Researcher: The target is the toxin ParE1/3/4: MTRLTVSAEAQVDLDGIAEYIARDNLAAAEQFVDKLAGMFDRLCEGPGIGSPRDDLMPGLRGRAFGSYIIYYLARHEVLEIVRVIHGARDQAKIFGALPNPSD

The starting design is a 79-residue minibinder: NPSEELAELLERLYERAGEDPDLARFIRAVARGRWGNPPFARIFIRLLKAAAEQTEDEEVRELLEKAIEELERILEEQQ

The predicted pose of the binder on its target:
Amino acid sequence: MTRLTVSAEAQVDLDGIAEYIARDNLAAAEQFVDKLAGMFDRLCEGPGIGSPRDDLMPGLRGRAFGSYIIYYLARHEVLEIVRVIHGARDQAKIFGALPNPSD
Amino acid sequence: NPSEELAELLERLYERAGEDPDLARFIRAVARGRWGNPPFARIFIRLLKAAAEQTEDEEVRELLEKAIEELERILEEQQ
Repeated sequence: MTRLTVSAEAQVDLDGIAEYIARDNLAAAEQFVDKLAGMFDRLCEGPGIGSPRDDLMPGLRGRAFGSYIIYYLARHEVLEIVRVIHGARDQAKIFGALPNPSD
Repeated sequence: NPSEELAELLERLYERAGEDPDLARFIRAVARGRWGNPPFARIFIRLLKAAAEQTEDEEVRELLEKAIEELERILEEQQ
């Protein structure tokens, strides 16, 4: 049975996203979180629904979720949410990788 | 349900928030969400705190603070 873990950095990401949305619409913030939790369940059941992002970190996968990208690692029976980042941000800079011109 | 006390607090909140349609929609959505799930319990706590800071209804704020305490207790028991 795959166990879900959320990294400290991803928790900060989620907290900030929820707070940002809640300043405009509290119900929308809760709806976003609920739908995100459902996506995490789907990732636990089938980690292959995301795309490989080894360019950012070895073994990393990414799955688009609205305007955000869920970054995760799937190991043995553990799914680790590494980051949840707005797609407009510089992903390579965030992961400490050199900018990728083709992105 | 493992968190029926929290669900009852949220239901009372919904009934008391009826004059504030944005708050009522928020409370209903939270009540239907996955507030007992540890990875998301911290987020629900932040959302409830944001609601407590935004409301001008002291009775609603008090209920929100009780709901926050219940979520914090649930999170501690799961550690």

How does it sit?

Modeller: All structures and outcomes here are computed, so any change in binding is a prediction rather than a measurement. The binder's third helix supplies most of the interface. Its Phe40, Ile43, Phe44 and Leu47 cover a nonpolar target surface that includes Leu14, Ala18, Ala29, Val33 and Ala37. From the second helix, Phe26 rests on target Leu26 and Glu30. Binder Arg34 and Arg46 form salt bridges with target Asp41 and Asp15, respectively.

Researcher: The first trial is Ile43Met, in the third helix. What happens?

Modeller: It is a better predicted binder and becomes the current lead. Isoleucine touches target Leu14 and Val33, while methionine also reaches Ala18 and Leu36. Its longer, flexible chain probably fills this nonpolar patch more fully. Binder Phe40 loses touch with target Val33, however, and Arg46 loses its bridge to Asp15.

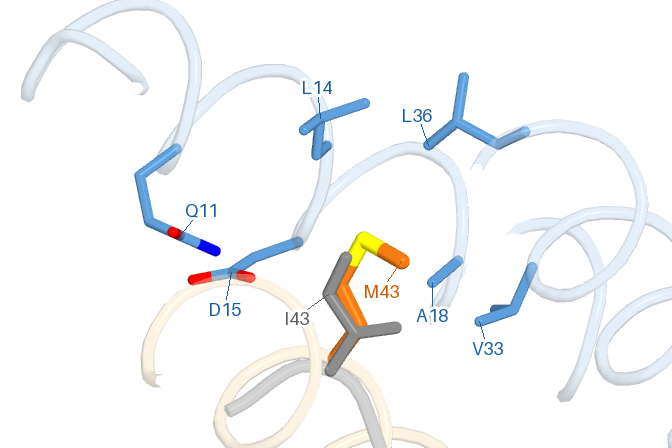
Ile43Met near target Leu14, Ala18, Val33 and Leu36, with the old side chain gray, the new one orange and target residues blue. The close-ups each come from a single predicted structure, whose polar contacts are dashed; the text follows the consensus of the predictions, so the two can differ.

Researcher: What about Arg34Ala, in the binder's loop?

Modeller: The calculation disfavors it, so Arg34 stays. Arginine lies against target Ala37 and pairs with Asp41, whereas alanine makes no steady contact. Binder Pro39 also loses its hold on target Val6 and Gln11, and Leu47 leaves Ala18. The cost may therefore extend beyond the loop.

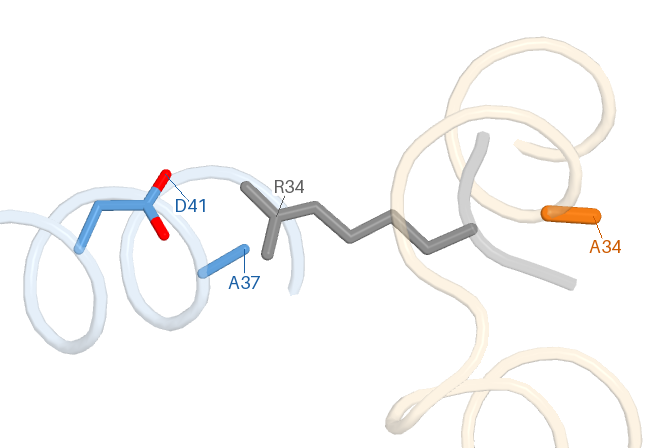
Arg34Ala with target Ala37 and Asp41.

Researcher: And Ala50Val, farther along the third helix?

Modeller: This mutation is favored and joins the current lead. Valine keeps alanine's contact with target Ala22 and extends to Arg23, suggesting there is room for a little more bulk. Binder Glu53 gains a salt bridge to that arginine, though Gln54 gives up a hydrogen bond to the target's Ala22 backbone.

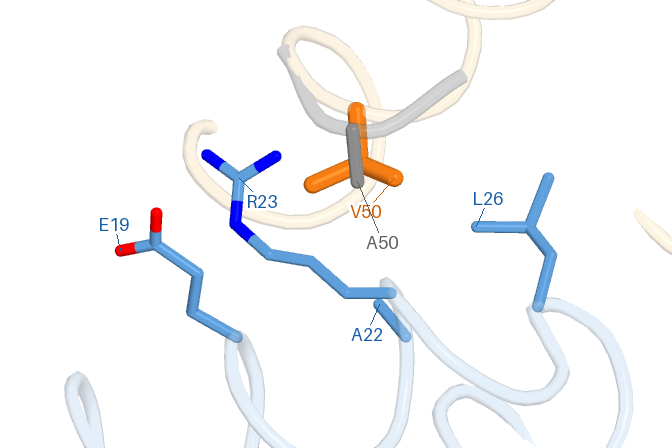
Ala50Val with target Glu19, Ala22, Arg23 and Leu26.

Researcher: How do Arg42Leu and Val50Leu fare together in that helix?

Modeller: The pair gives a far poorer predicted binder and is dropped. The leucines keep their predecessors' partners: target Gln11 for position 42, Ala22 and Arg23 for position 50. But binder Met43 leaves target Ala18, and the Glu53 bridge breaks. Extra bulk at 50 could push the helix away, though either mutation might be responsible.

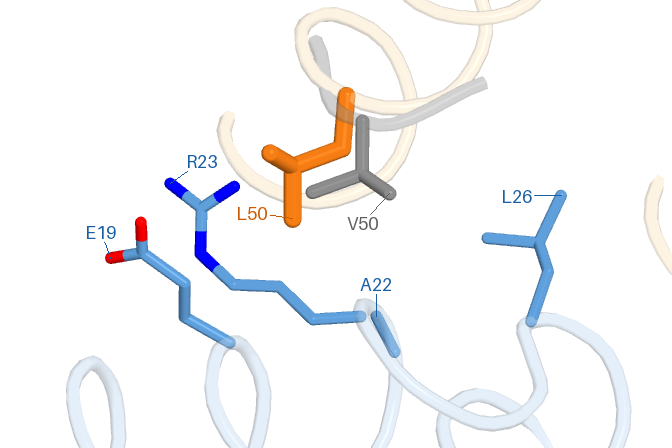
Val50Leu with target Glu19, Ala22, Arg23 and Leu26.

Researcher: What does Arg25Ser do in the second helix?

Modeller: Predicted binding is about the same, and the current lead stands. Neither side chain touches the target steadily, so there is apparently little to gain or lose.

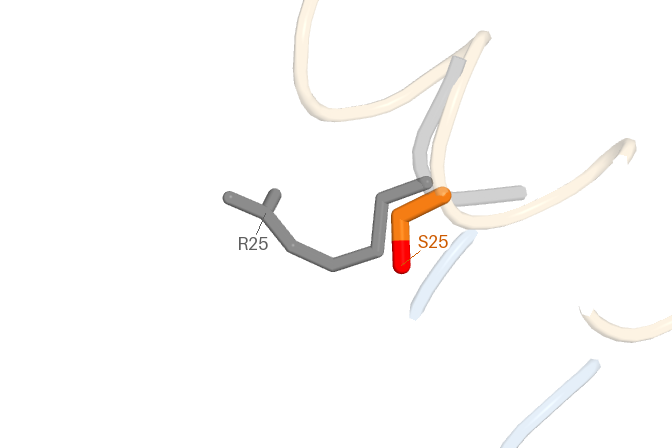
Arg25Ser, with no target residue close enough to draw.

Researcher: Back in the loop, what about Arg34Gln?

Modeller: The calculation has no clear preference, so arginine remains. Glutamine loses target Ala37 and Asp41, just as alanine does, while binder Gln54 gains a hydrogen bond to the target's Arg23 backbone. The Asp41 salt bridge thus seems dispensable.

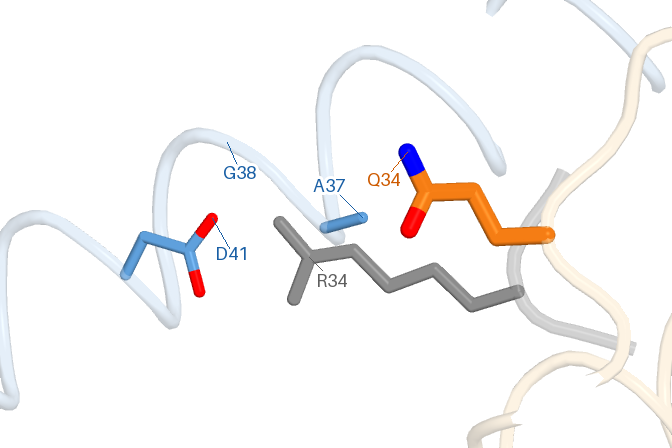
Arg34Gln with target Ala37, Gly38 and Asp41.

Researcher: And Arg46Ile, in the third helix?

Modeller: It is neither favored nor disfavored, and is not kept. Arginine now touches target Asp15 and bridges to Glu19, while isoleucine lies against both without a charge. That packing may offset the lost bridge. Binder Pro39's backbone hydrogen bond to target Gln11 also disappears.

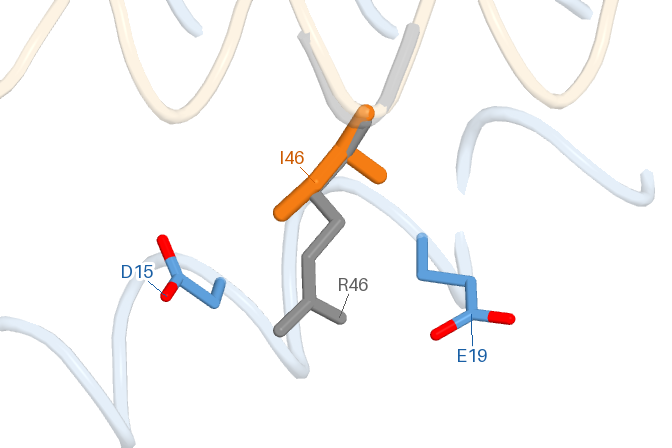
Arg46Ile with target Asp15 and Glu19.

Researcher: How does Arg34Ala fare now that the current lead has Val50?

Modeller: Again it is a poorer predicted binder and is set aside. The loop loses target Ala37 and Asp41, although binder Arg25 picks up a bridge to Glu30. Since glutamine loses the same partners without penalty, those contacts don't explain the difference.

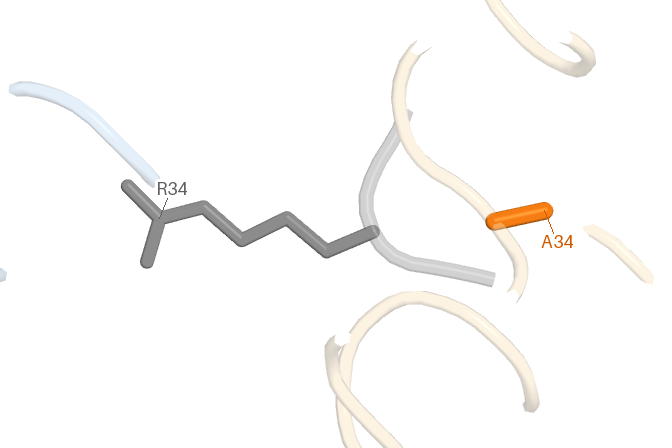
Arg34Ala, with the old binder laid onto the new pose and no target residue close enough to draw.

Researcher: What about Leu47Ile, in the middle of the third helix?

Modeller: The calculation favors it, making this the current lead. Both side chains touch target Ala18 and Ala29, but isoleucine trades Glu30 for Ala22. Branching closer to the backbone may suit this shallow, alanine-lined surface. Elsewhere, binder Phe40 regains target Val33, Val50 meets Glu19, and Gln54 hydrogen-bonds to the Arg23 backbone.

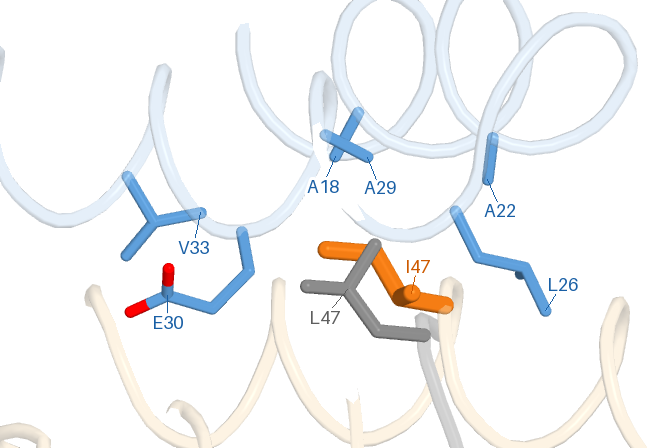
Leu47Ile with target Ala18, Ala22, Ala29 and Glu30.

Researcher: And Arg25Ser on this background?

Modeller: Predicted binding is essentially unchanged, so Arg25 stays. As before, neither arginine nor serine has a steady partner on the target.

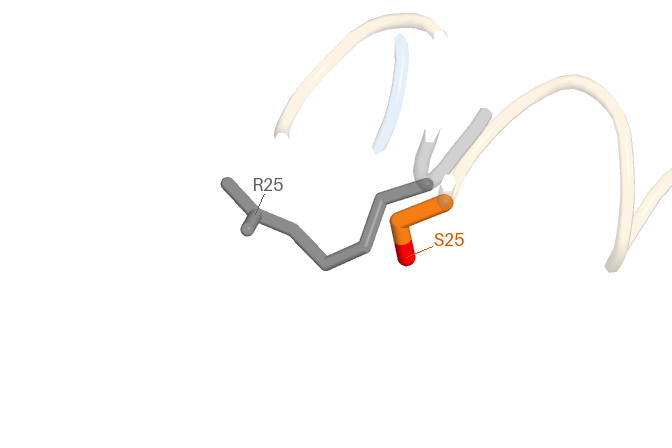
Arg25Ser, with no target residue near enough to show.

Researcher: What comes of Phe26Val in the second helix plus Pro39Val in the third?

Modeller: Together they make a better predicted binder, and both enter the current lead. Val26 keeps target Leu26 but releases Glu30. Val39 retains proline's contact with target Val6 and backbone hydrogen bond to Gln11. Binder Asp22 and Arg25 now reach target Ala27, and Arg25 bridges to Glu30, while Arg34 loses its Asp41 bridge. Removing the bulky ring may let the second helix settle closer, but neither mutation can be credited alone.

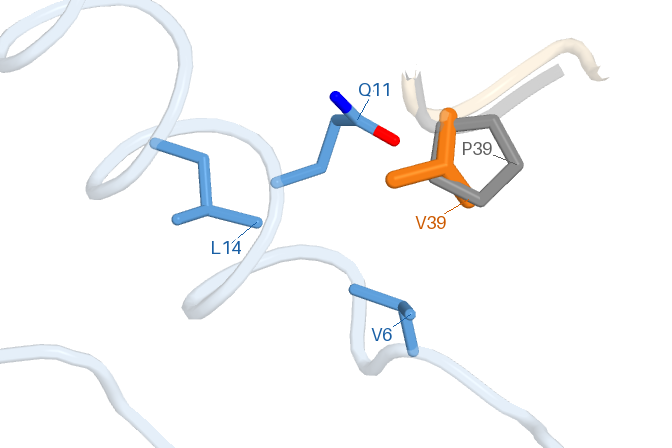
Pro39Val with target Val6, Gln11 and Leu14.

Researcher: How about Arg46Val?

Modeller: It comes out about level and is not adopted. Valine keeps target Asp15 and Glu19, forfeits the salt bridge and adds Ala18, which binder Ile47 loses. As with isoleucine, nonpolar packing seems an adequate substitute here.

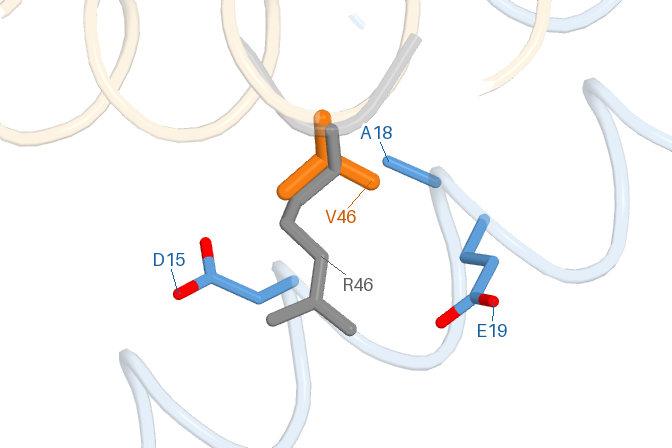
Arg46Val with target Asp15, Ala18 and Glu19.

Researcher: And Arg25Ser combined with Arg42Tyr?

Modeller: The calculation finds little difference, and the current lead keeps both arginines. Serine still touches target Ala27 and replaces the Glu30 salt bridge with a hydrogen bond. Tyrosine lies against target Gln11 as arginine does, and binder Val26 gains Glu30. The partners are largely preserved, which may explain the even result.

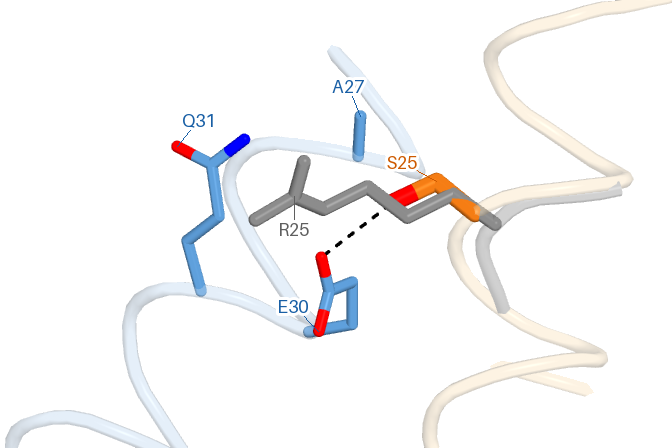
Arg25Ser with target Ala27, Glu30 and Gln31.

Researcher: What happens with Arg46Asp?

Modeller: It is disfavored, so arginine stays. Aspartate loses the Glu19 bridge and puts a negative charge beside target Asp15. Binder Val50 gains target Leu26, but Val39 loses its hydrogen bond and Ile47 leaves Ala18. Because uncharged replacements are tolerated at 46, repulsion is the likely problem.

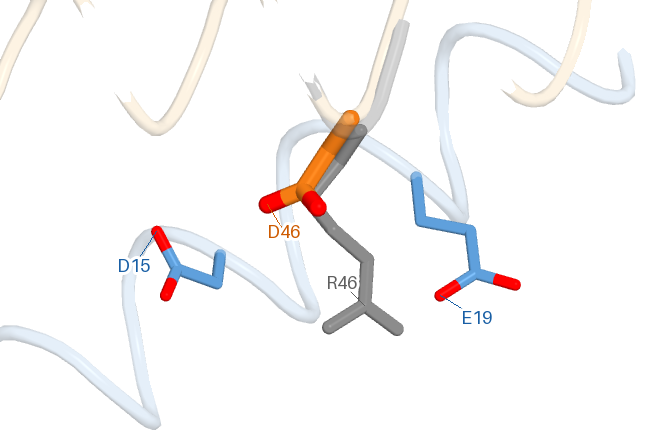
Arg46Asp with target Asp15 and Glu19.

Researcher: What does Arg34Gln do in the current lead?

Modeller: Predicted binding hardly moves, and it is not carried forward. Binder Arg34 now pairs with target Asp34, whereas glutamine has no steady partner. This salt bridge looks dispensable too.

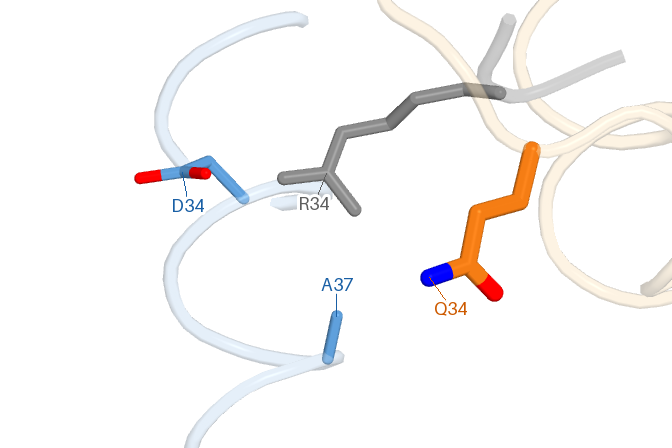
Arg34Gln with target Asp34 and Ala37.

Researcher: And reversing the earlier mutation with Ile47Leu?

Modeller: That gives a poorer predicted binder, so isoleucine stays. Leucine keeps target Ala18, Ala22 and Ala29 and adds Leu26 and Glu30. Yet binder Phe40 loses target Val33, Phe44 loses Glu30, and Val39 loses its hydrogen bond. A side chain can touch more of the target while apparently seating its helix less well.

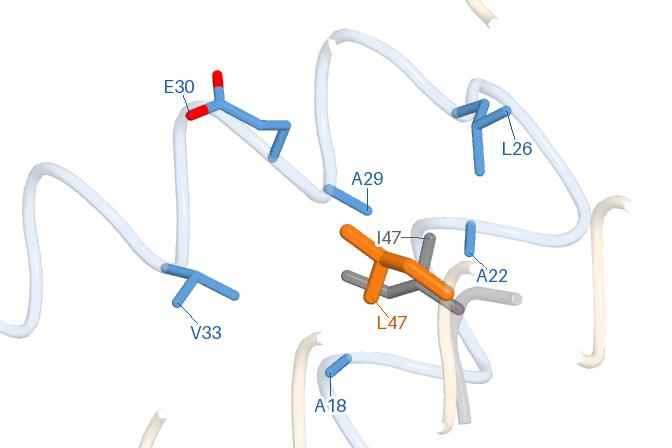
Ile47Leu with target Ala18, Ala22, Leu26, Ala29 and Glu30.

Researcher: What about Ala51Leu, one helical turn along?

Modeller: The calculation strongly disfavors it, and alanine is retained. Both residues touch target Leu26, so the added bulk finds no new partner. Meanwhile binder Asp22 loses target Ala27, Ile47 loses Ala18, and Gln54 loses its hydrogen bond. Leucine probably wedges a close-fitting region apart.

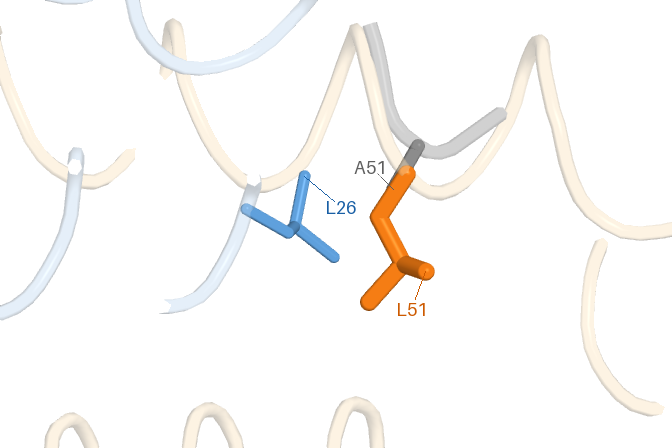
Ala51Leu with target Leu26.

Researcher: How does Ile47His fare?

Modeller: It is a much poorer predicted binder and is discarded. Isoleucine covers target Ala18, Ala22 and Ala29, but the histidine variant cannot be placed reliably, so its contacts are unknown. A polar ring plausibly suits that nonpolar surface badly.

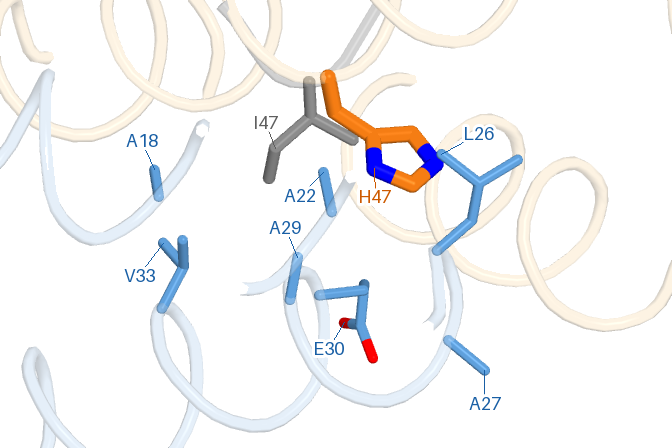
Ile47His, laid onto the earlier design's pose, with target Ala18, Ala22 and Ala29.

Researcher: And Arg25Ala in the second helix with Phe40Val in the third?

Modeller: The pair is disfavored, leaving the current lead intact. Ala25 only grazes target Ala27 and Glu30, losing the salt bridge. Binder Phe40 spans target Val33, Leu36, Ala37 and Phe40, whereas valine just brushes Val33 and Ala37. Neighboring binder residues Val39, Met43 and Ile47 also lose contacts. Serine's tolerance at 25 makes the missing ring the likelier cause, but this trial cannot separate the two.

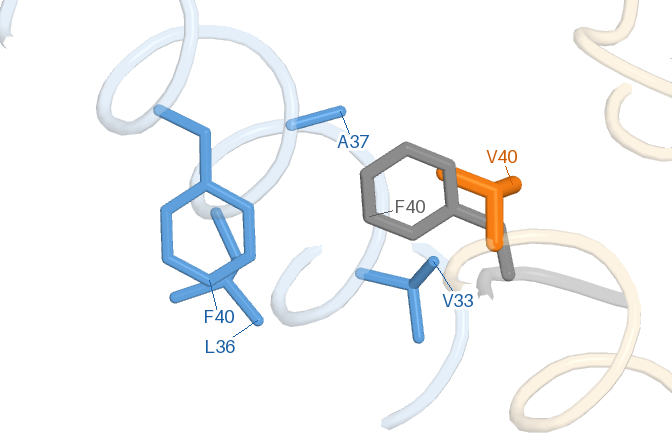
Phe40Val with target Val33, Leu36, Ala37 and Phe40.

Researcher: Which design is best overall?

Modeller: The one carrying Phe26Val, Pro39Val, Ile43Met, Leu47Ile and Ala50Val. It is a far better predicted binder than the start, with a confidently modelled interface. Its sequence is: NPSEELAELLERLYERAGEDPDLARVIRAVARGRWGNPVFARMFIRILKVAAEQTEDEEVRELLEKAIEELERILEEQQ

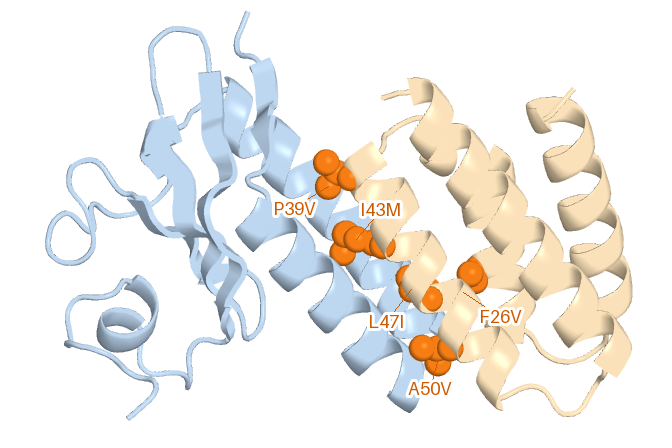
The whole final complex, with the target pale blue, the binder pale orange and side chains that differ from the start as orange spheres.

Researcher: So what does this target want from a binder?

Modeller: The predictions favor a closely fitted nonpolar face on the binder's third helix. That means flexible methionine at 43 across target Leu14, Val33 and Leu36, isoleucine at 47 on the alanine patch, valine at 50 beside Ala22 and Arg23, and small alanine at 51 against Leu26. The aromatic ring at binder position 40 is probably worth keeping, and valines at 26 and 39 are favored as a pair.

Charged contacts at the edges appear more negotiable. Binder position 25 accepts serine, 34 accepts glutamine, and 46 accepts isoleucine or valine. The calculation argues against alanine at 34, negative charge at 46, leucine or histidine at 47, leucine at 51, and paired leucines at 42 and 50.